Mutations in a minibinder against a Clostridium gasigenes DUF3775 protein

The target was the DUF3775 domain-containing protein from Clostridium gasigenes.

Target sequence: MKKLNEIKEIVVQTIKLSDEFHRFLGNNELKEKDDIKIRYSQEDLKERRKLSGYLESFDDDTVRAVQAIMYIGRDEIYSNKTYSDETEVWAKIEEKKKTLGFETKEIEVDQMVSKSPLGDYLRLGLKLLGL

Starting binder sequence: GLKKILKLAKKVAEAAKELLEKGEEYTPPKQKYKYGRYYPFPTKTPEEAKKLLKKPLKQANKVIKALEEKGSVSMEDVAKLEEAAELLGIDPY

The two are predicted to dock like this:
């Protein structure tokens, strides 16, 4: 199992890759002629694959921790709770993992990458956990 | 097309506005994800729901404005609109 600072580094890199993917999406203007079902450019797909490939390069437990942090950011955005040490932070991450379940790494990564606020949720999750 | 995106944005704006006017607690509906998986959302207090629901309304209005003024919208704003629709239990298409 990776140390907490290693998880933080992975989350920070994930945020960077998510921001890069969304920058490409922000430059992709849909116009009247565009088919909404085939709306990603090849550049968008390349950036998406960089993000998903990065997360898929880690073991299941690492991906589960990243996903837990994302959902902590989503679910507890208005919390004032602070965490005083790594034991409390890990306890929170493990609590969230229990509520989320897990199918396969690839399914969970695809789910995360498909959420437009992934980067925002991860930022909030790090902030809430004091990381 | 863009007509479907505009229709979606109007639906999202109407739903968010209605919920904001009620001022009640709100539990975003869980939606079926790929492979039969659901991701539940915790119930939000009325104060939390007010803050939560302002973002979908703002995003929907941004998309409506872009389509009505420019005839185009960024893929980033469409993705944000689709997340807003999910929050409100609206099938995006």
């Amino acid at each position: 199992m990776k140390k907490l600072n290693e998880i933080k580094e992975i989350v920070v890199q994930t945020i960077k890759l998510s921001d890069e993917f969304h920058r490409f999406l922000g430059n992709n203007e849909l116009k009247e002629k565009d088919d909404i079902k085939i709306r990603y450019s090849q550049e968008d797909l390349k950036e998406r694959r960089k993000l998903s490939g990065y997360l898929e390069s880690f073991d299941d437990d690492t991906v589960r921790a990243v996903q837990a942090i994302m959902y902590i950011g989503r679910d507890e955005i208005y919390s004032n709770k602070t965490y005083s040490d790594e034991t409390e932070v890990w306890a929170k991450i493990e609590e969230k993992k229990k509520t989320l379940g897990f199918e396969t790494k690839e399914i969970e990564v695809d789910q995360m990458v498909s959420k437009s606020p992934l980067g925002d949720y991860l930022r909030l999750g790090l902030k809430l956990l004091g990381l | 097309g863009l007509k479907k995106i505009l229709k979606l944005a109007k639906k999202v704006a109407e739903a968010a506005k209605e919920l904001l006017e009620k001022g009640e607690e709100y539990t975003p509906p869980k939606q079926k994800y790929k492979y039969g998986r659901y991701y539940p959302f915790p119930t939000k207090t009325p104060e939390e729901a007010k803050k939560l629901l302002k973002k979908p309304l703002k995003q929907a209005n941004k998309v409506i404005k872009a389509l009505e003024e420019k005839g185009s919208v960024s893929m980033e704003d469409v993705a944000k609109l689709e997340e807003a629709a999910e929050l409100l239990g609206i099938d995006p298409y």

All structures and outcomes described here came from prediction, and none was measured in an experiment.

The first design carried the binder mutation M75Q and ranked worse than the starting sequence. M75, in the binder's third helix, had packed against target L25, N28, R39 and Y40, with main-chain hydrogen bonds to L25 and N28. Glutamine added hydrogen bonds to N28 and the R39 backbone, but lost the L25 bond and the Y40 packing. The new polar contacts apparently did not make up for the methionine, and the starting design remained the running best.

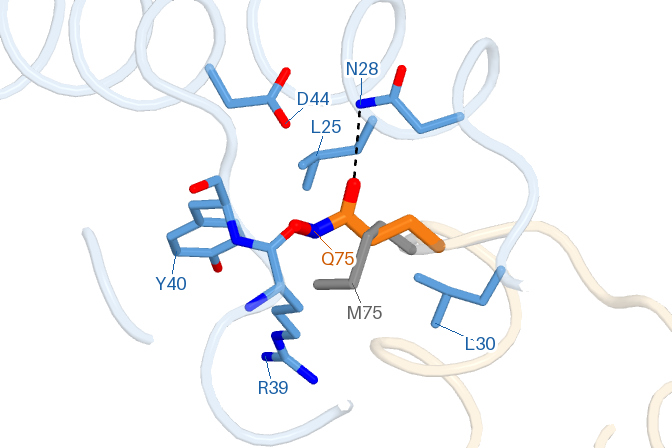
M75Q beside target L25, N28, L30, R39 and Y40, with the old side chain gray, the new one orange and target residues blue. Only one of the repeated predictions is pictured each time, with dashes for its possible hydrogen bonds; the description keeps to bonds found in a majority of the models.

K44Y, in a binder loop, gave a predicted gain. The lysine had hydrogen-bonded to the backbone of target D75, whereas tyrosine bonded to the backbone of R74 and packed against Y78. An aromatic ring can bury more surface against another ring than a flexible lysine can, which may explain the improvement. This design became the running best.

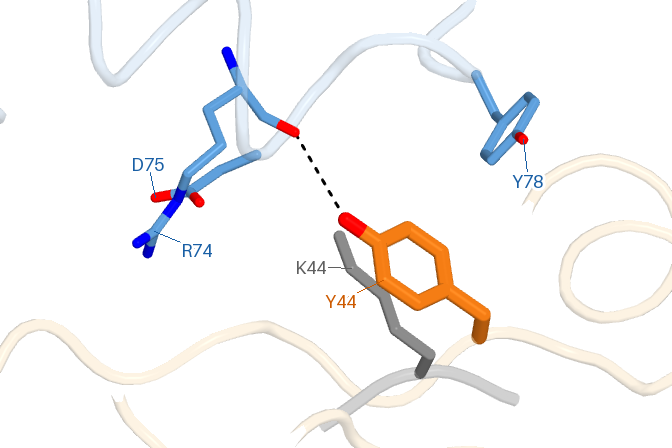
K44Y with target R74, D75 and Y78.

With Y39W and K70A together, the modelled interaction became far weaker. Tryptophan kept the loop tyrosine's packing on target Y71 and L100 and reached T99, but the main-chain hydrogen bonds from binder positions 39 and 40 to target R74 disappeared. In the second helix, alanine removed K70's salt bridge to target E29. Either a loop displaced by the larger ring or the missing charge pair could have been responsible, and neither mutation was kept.

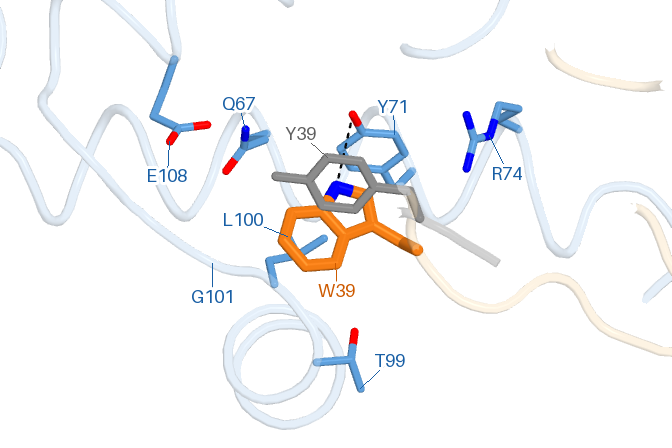
Y39W among target Y71, R74, T99 and L100.

The calculation disfavored the next pair, V73W and A79Y. Binder V73, in a loop, had used its backbone to bond to target E29 and L30. Tryptophan lost the E29 bond and spread over L30, K31 and E32, while binder L2 lost its packing on L30 and K31, as though crowded out. In the third helix, A79 had only grazed target S116, and tyrosine extended to L25 and Y40 as well. The separate effects were unresolved, and both mutations were dropped.

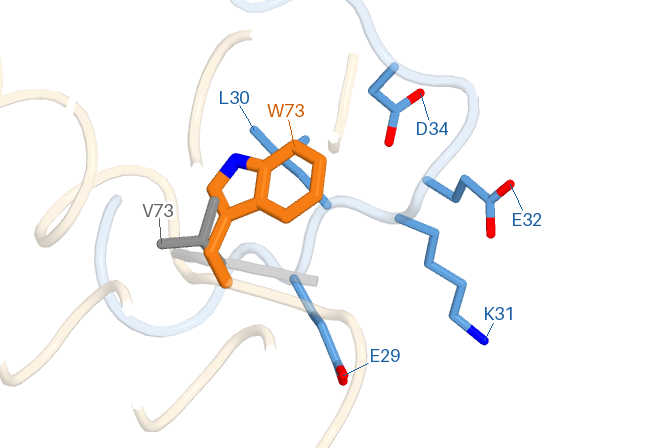
V73W against target E29, L30, K31 and E32.

E76K, in the third helix, left the ranking about where it was. Lysine gave up the glutamate's packing on target H22 but retained the contacts with L25 and G26, including the main-chain hydrogen bond to L25. That a charge reversal mattered so little suggested that the backbone did much of the work here. The running best kept its glutamate.

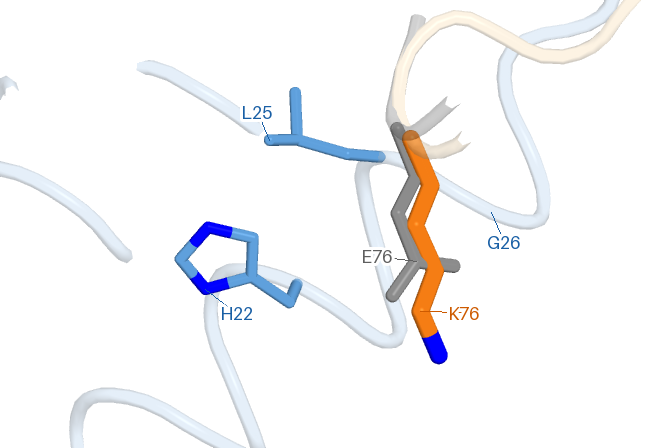
E76K near target H22, L25 and G26.

A design combining K4E and F41Y was predicted to bind better. Position 4, in the first helix, had no persistent target contact with either residue, and the loop ring at 41 lay against target R74 both before and after. Elsewhere, binder Y33 gained hydrogen bonds to target D110 and the Q111 backbone, while some neighboring packing was lost. The contacts at the mutated positions did not explain the gain, and neither mutation could be credited alone. Both passed into the running best.

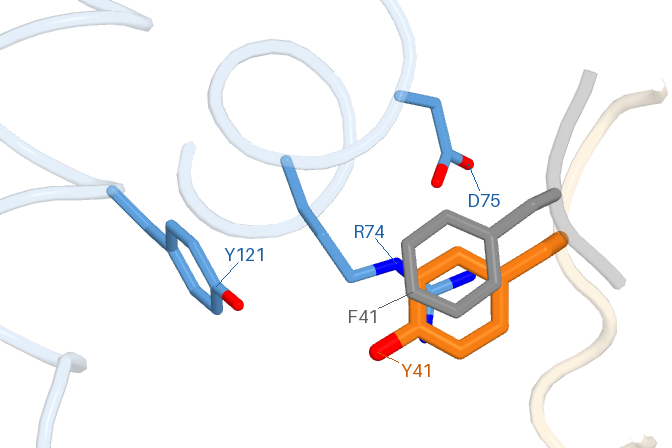
F41Y with target R74, D75 and Y121.

P42R with V78K produced no appreciable predicted change. In the binder loop, arginine exchanged proline's packing on target D75 for a hydrogen bond to that residue's backbone. In the third helix, lysine lay against target L30 and I38, where valine had touched R39. These may have been even trades, or opposing effects may have cancelled. The pair was not retained.

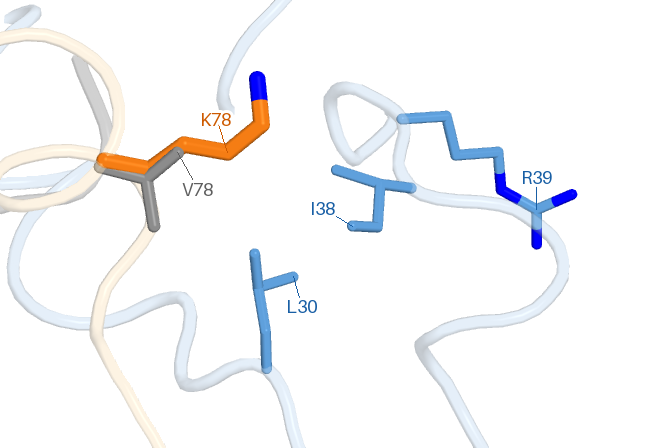
V78K beside target L30, I38 and R39.

S74E ranked far worse than the running best. The serine, just ahead of the third helix, had sat against target G26 with its backbone bonded to E29. The variant could not be placed on the target with confidence, so its contacts were unknown. Plausibly, glutamate was too long for this close approach and brought a negative charge too near E29. Serine stayed.

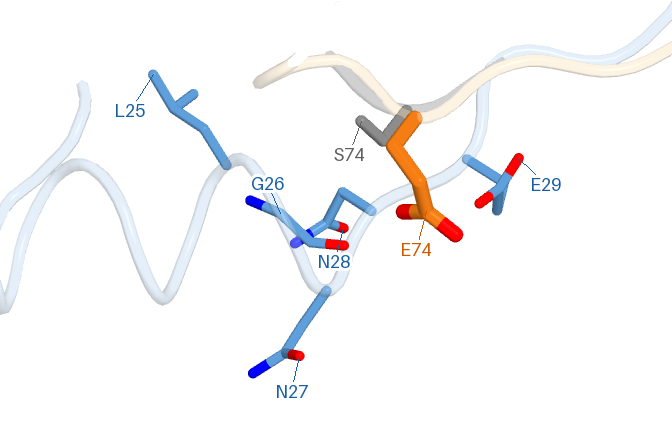
S74E laid onto the earlier design's pose, with target L25, G26, N27, N28 and E29.

L2N, at the start of the first helix, caused a large predicted loss. Leucine had packed against target L30, K31 and E32, and the asparagine variant had no reliable bound arrangement. A shorter, polar side chain would be a poor cover for L30 and the aliphatic parts of its charged neighbors, although the loss could also have involved the binder's own packing. The mutation was discarded.

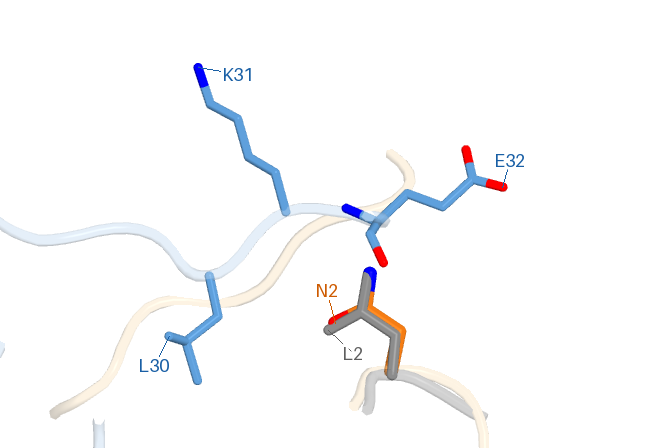
L2N laid onto the earlier design's pose, with target L30, K31 and E32.

The adjacent loop mutations S72Y and V73D were strongly disfavored by the calculation. Binder S72 had hydrogen-bonded to target E29 and touched K31, while the V73 backbone bonded to E29 and L30. Again, no dependable pose emerged. A bulky ring at 72 or a carboxylate near target E29 could each have disturbed this closely paired segment, but the design did not distinguish them. The running best was unchanged.

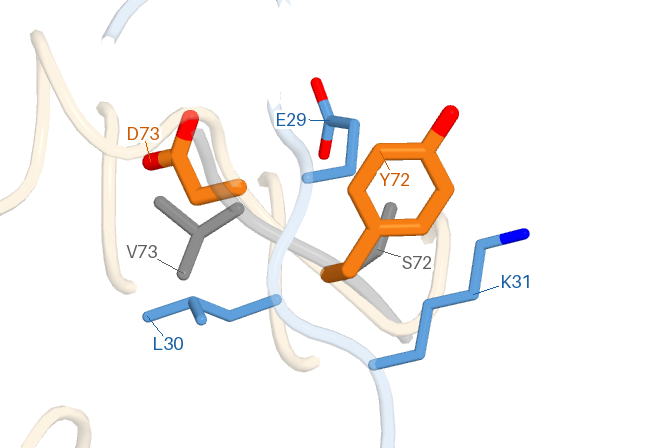
S72Y and V73D laid onto the earlier design's pose, with target E29, L30 and K31.

M75Q returned alongside E83D, and this design was predicted to bind worse. Glutamine again bonded to target N28 and the R39 backbone while losing the main-chain bond to L25. Farther along the third helix, the shorter aspartate traded E83's salt bridge with target K115 for hydrogen bonds to S116. Since M75Q had already ranked worse alone, it was a likely contributor, leaving the effect of E83D uncertain. Neither was carried forward.

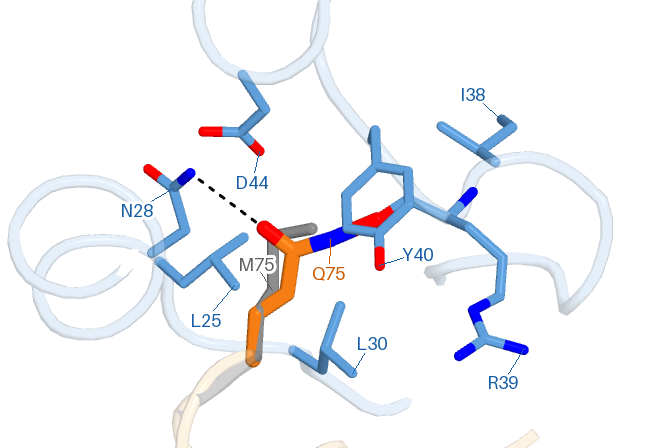
M75Q with target L25, N28, L30, R39 and Y40.

The modelled interaction also weakened with M75F. Phenylalanine preserved methionine's main-chain bonds to target L25 and N28 and its packing on L25, N28 and L30, and added E29, so the local contacts showed no obvious defect. Binder Y33 did lose packing on target I107 and D110. Taken with the glutamine results, this suggested a site suited to a side chain that was both nonpolar and flexible. Methionine remained.

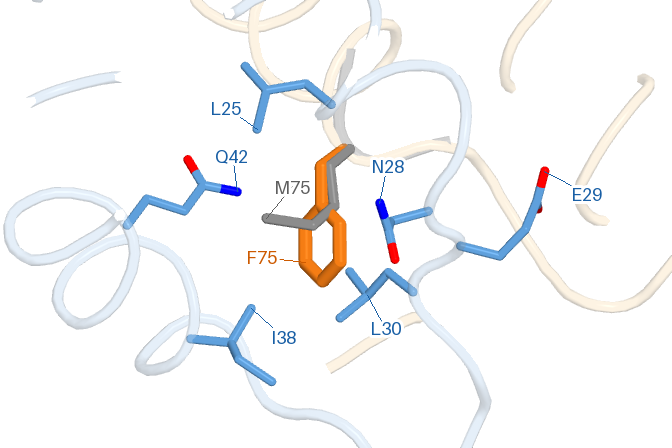
M75F among target L25, N28, E29 and L30.

E83Y ranked about level with the running best. Tyrosine gave up the salt bridge to target K115, stayed against P117, and gained both packing and a hydrogen bond with Y121. The aromatic contact may have compensated for the charge pair, implying that this particular salt bridge was replaceable. The mutation was not adopted.

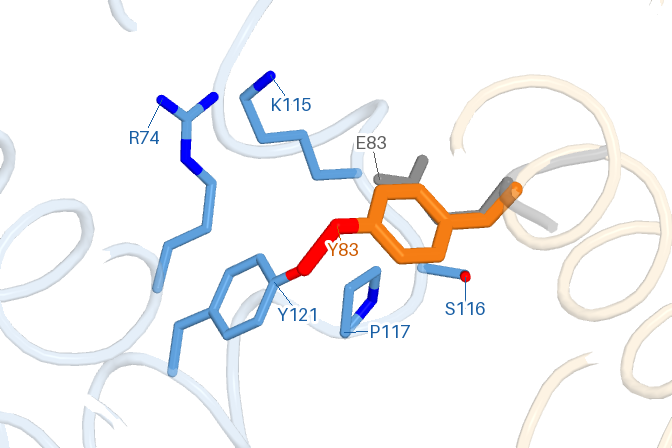
E83Y with target K115, S116, P117 and Y121.

Q31R, in a binder loop, made essentially no difference to the predicted binding. Neither glutamine nor arginine held a lasting contact with the target, so the added charge had no evident partner. Nearby, binder Y33 lost its hydrogen bond to the target Q111 backbone without a clear penalty. Glutamine was kept.

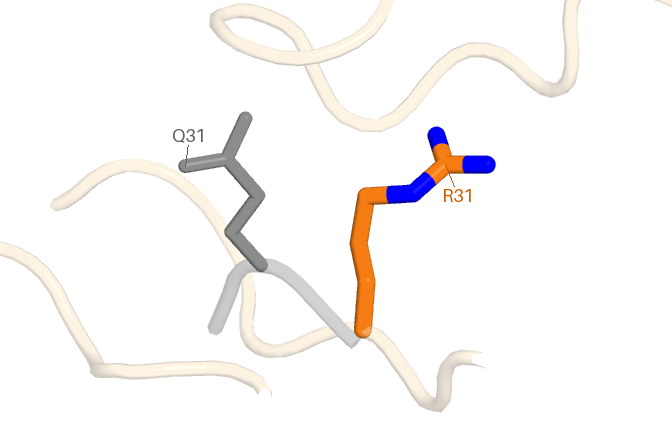
Q31R, with the old binder laid onto the new pose and no target residue close enough to be drawn.

The calculation neither favored nor disfavored Y35V. Like tyrosine, valine at this loop position packed on target I107, suggesting that a small hydrophobic group was enough. Contacts shifted around it, with binder Y33 losing its hold on target I107 and D110 while binder R37 and Y39 gained contacts. The running best retained tyrosine.

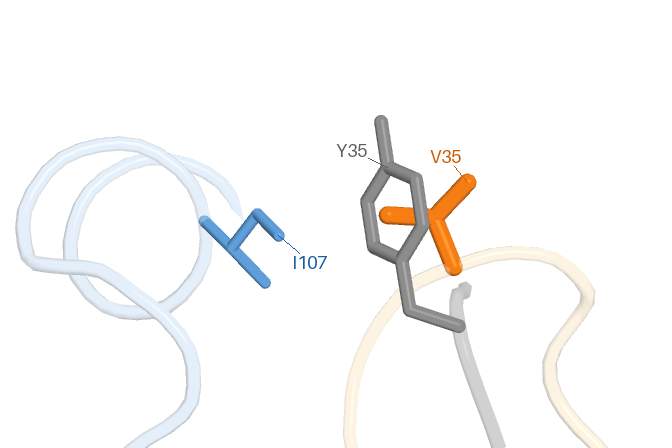
Y35V against target I107.

A79F strengthened the modelled interaction. Alanine's only contact had been a backbone hydrogen bond to target S116. Phenylalanine no longer made that bond, but reached from the third helix to pack against target F21, H22, L25, R39, S114, K115 and S116, probably filling a hollow that alanine had left empty. The earlier loss with A79Y therefore might have come from its companion V73W or from the extra hydroxyl, rather than from ring size. A79F was carried forward.

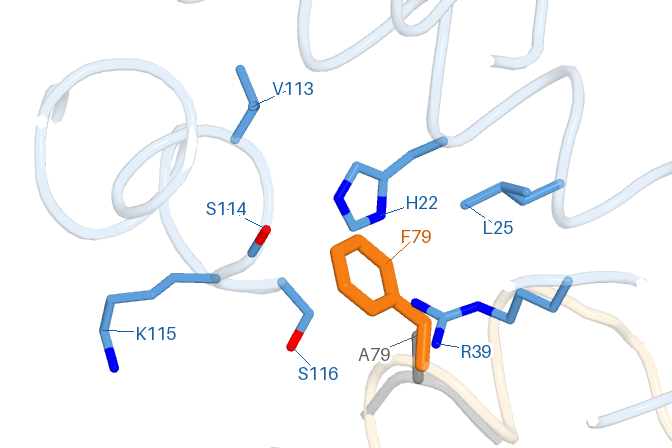
A79F surrounded by target H22, L25, R39, S114, K115 and S116.

This design was the best overall. It carried K4E, F41Y, K44Y and A79F, ranked far better than the start, and had a confidently predicted interface.

Final binder sequence: GLKEILKLAKKVAEAAKELLEKGEEYTPPKQKYKYGRYYPYPTYTPEEAKKLLKKPLKQANKVIKALEEKGSVSMEDVFKLEEAAELLGIDPY

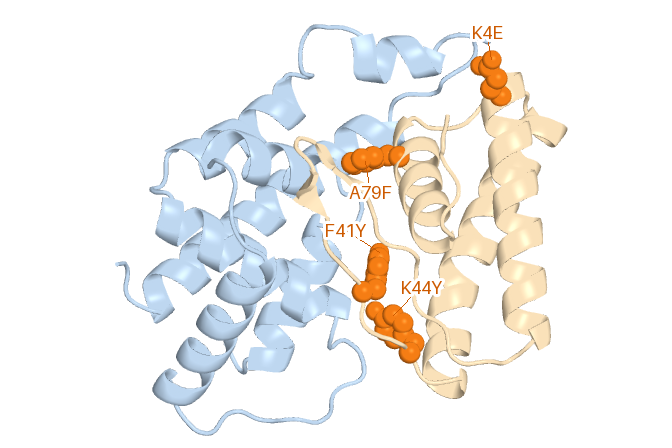
The final complex, with the target pale blue, the binder pale orange and side chains that differ from the start shown as orange spheres.

Taken together, the predictions favored a binder that closely followed the target segment from L25 to E32. Binder positions 72 to 76 supplied the main-chain hydrogen bonds there, and did best with small serines at 72 and 74, valine at 73 and methionine at 75, with leucine at 2 covering target L30 to E32. Aromatic rings were favored at binder 79, between target L25 and S114 to S116, and at binder 44, against target Y78. The best design also kept binder Y39 against target Y71, K70 paired with target E29, and Y33, K34 and R37 along the target helix bearing I107 to Q111, though their individual contributions were not isolated.

The predictions argued against glutamate at binder 74, asparagine at 2, and glutamine or phenylalanine at 75. They also disfavored designs that put bulk or negative charge into 72 and 73, or combined tryptophan at 39 with alanine at 70. Positions 31, 35, 76 and 83 each tolerated a quite different side chain. Additional hydrogen bonds did not reliably help, and the gains traceable to single mutations came from placing a ring against available target surface while preserving the backbone pairing with target L25 to L30.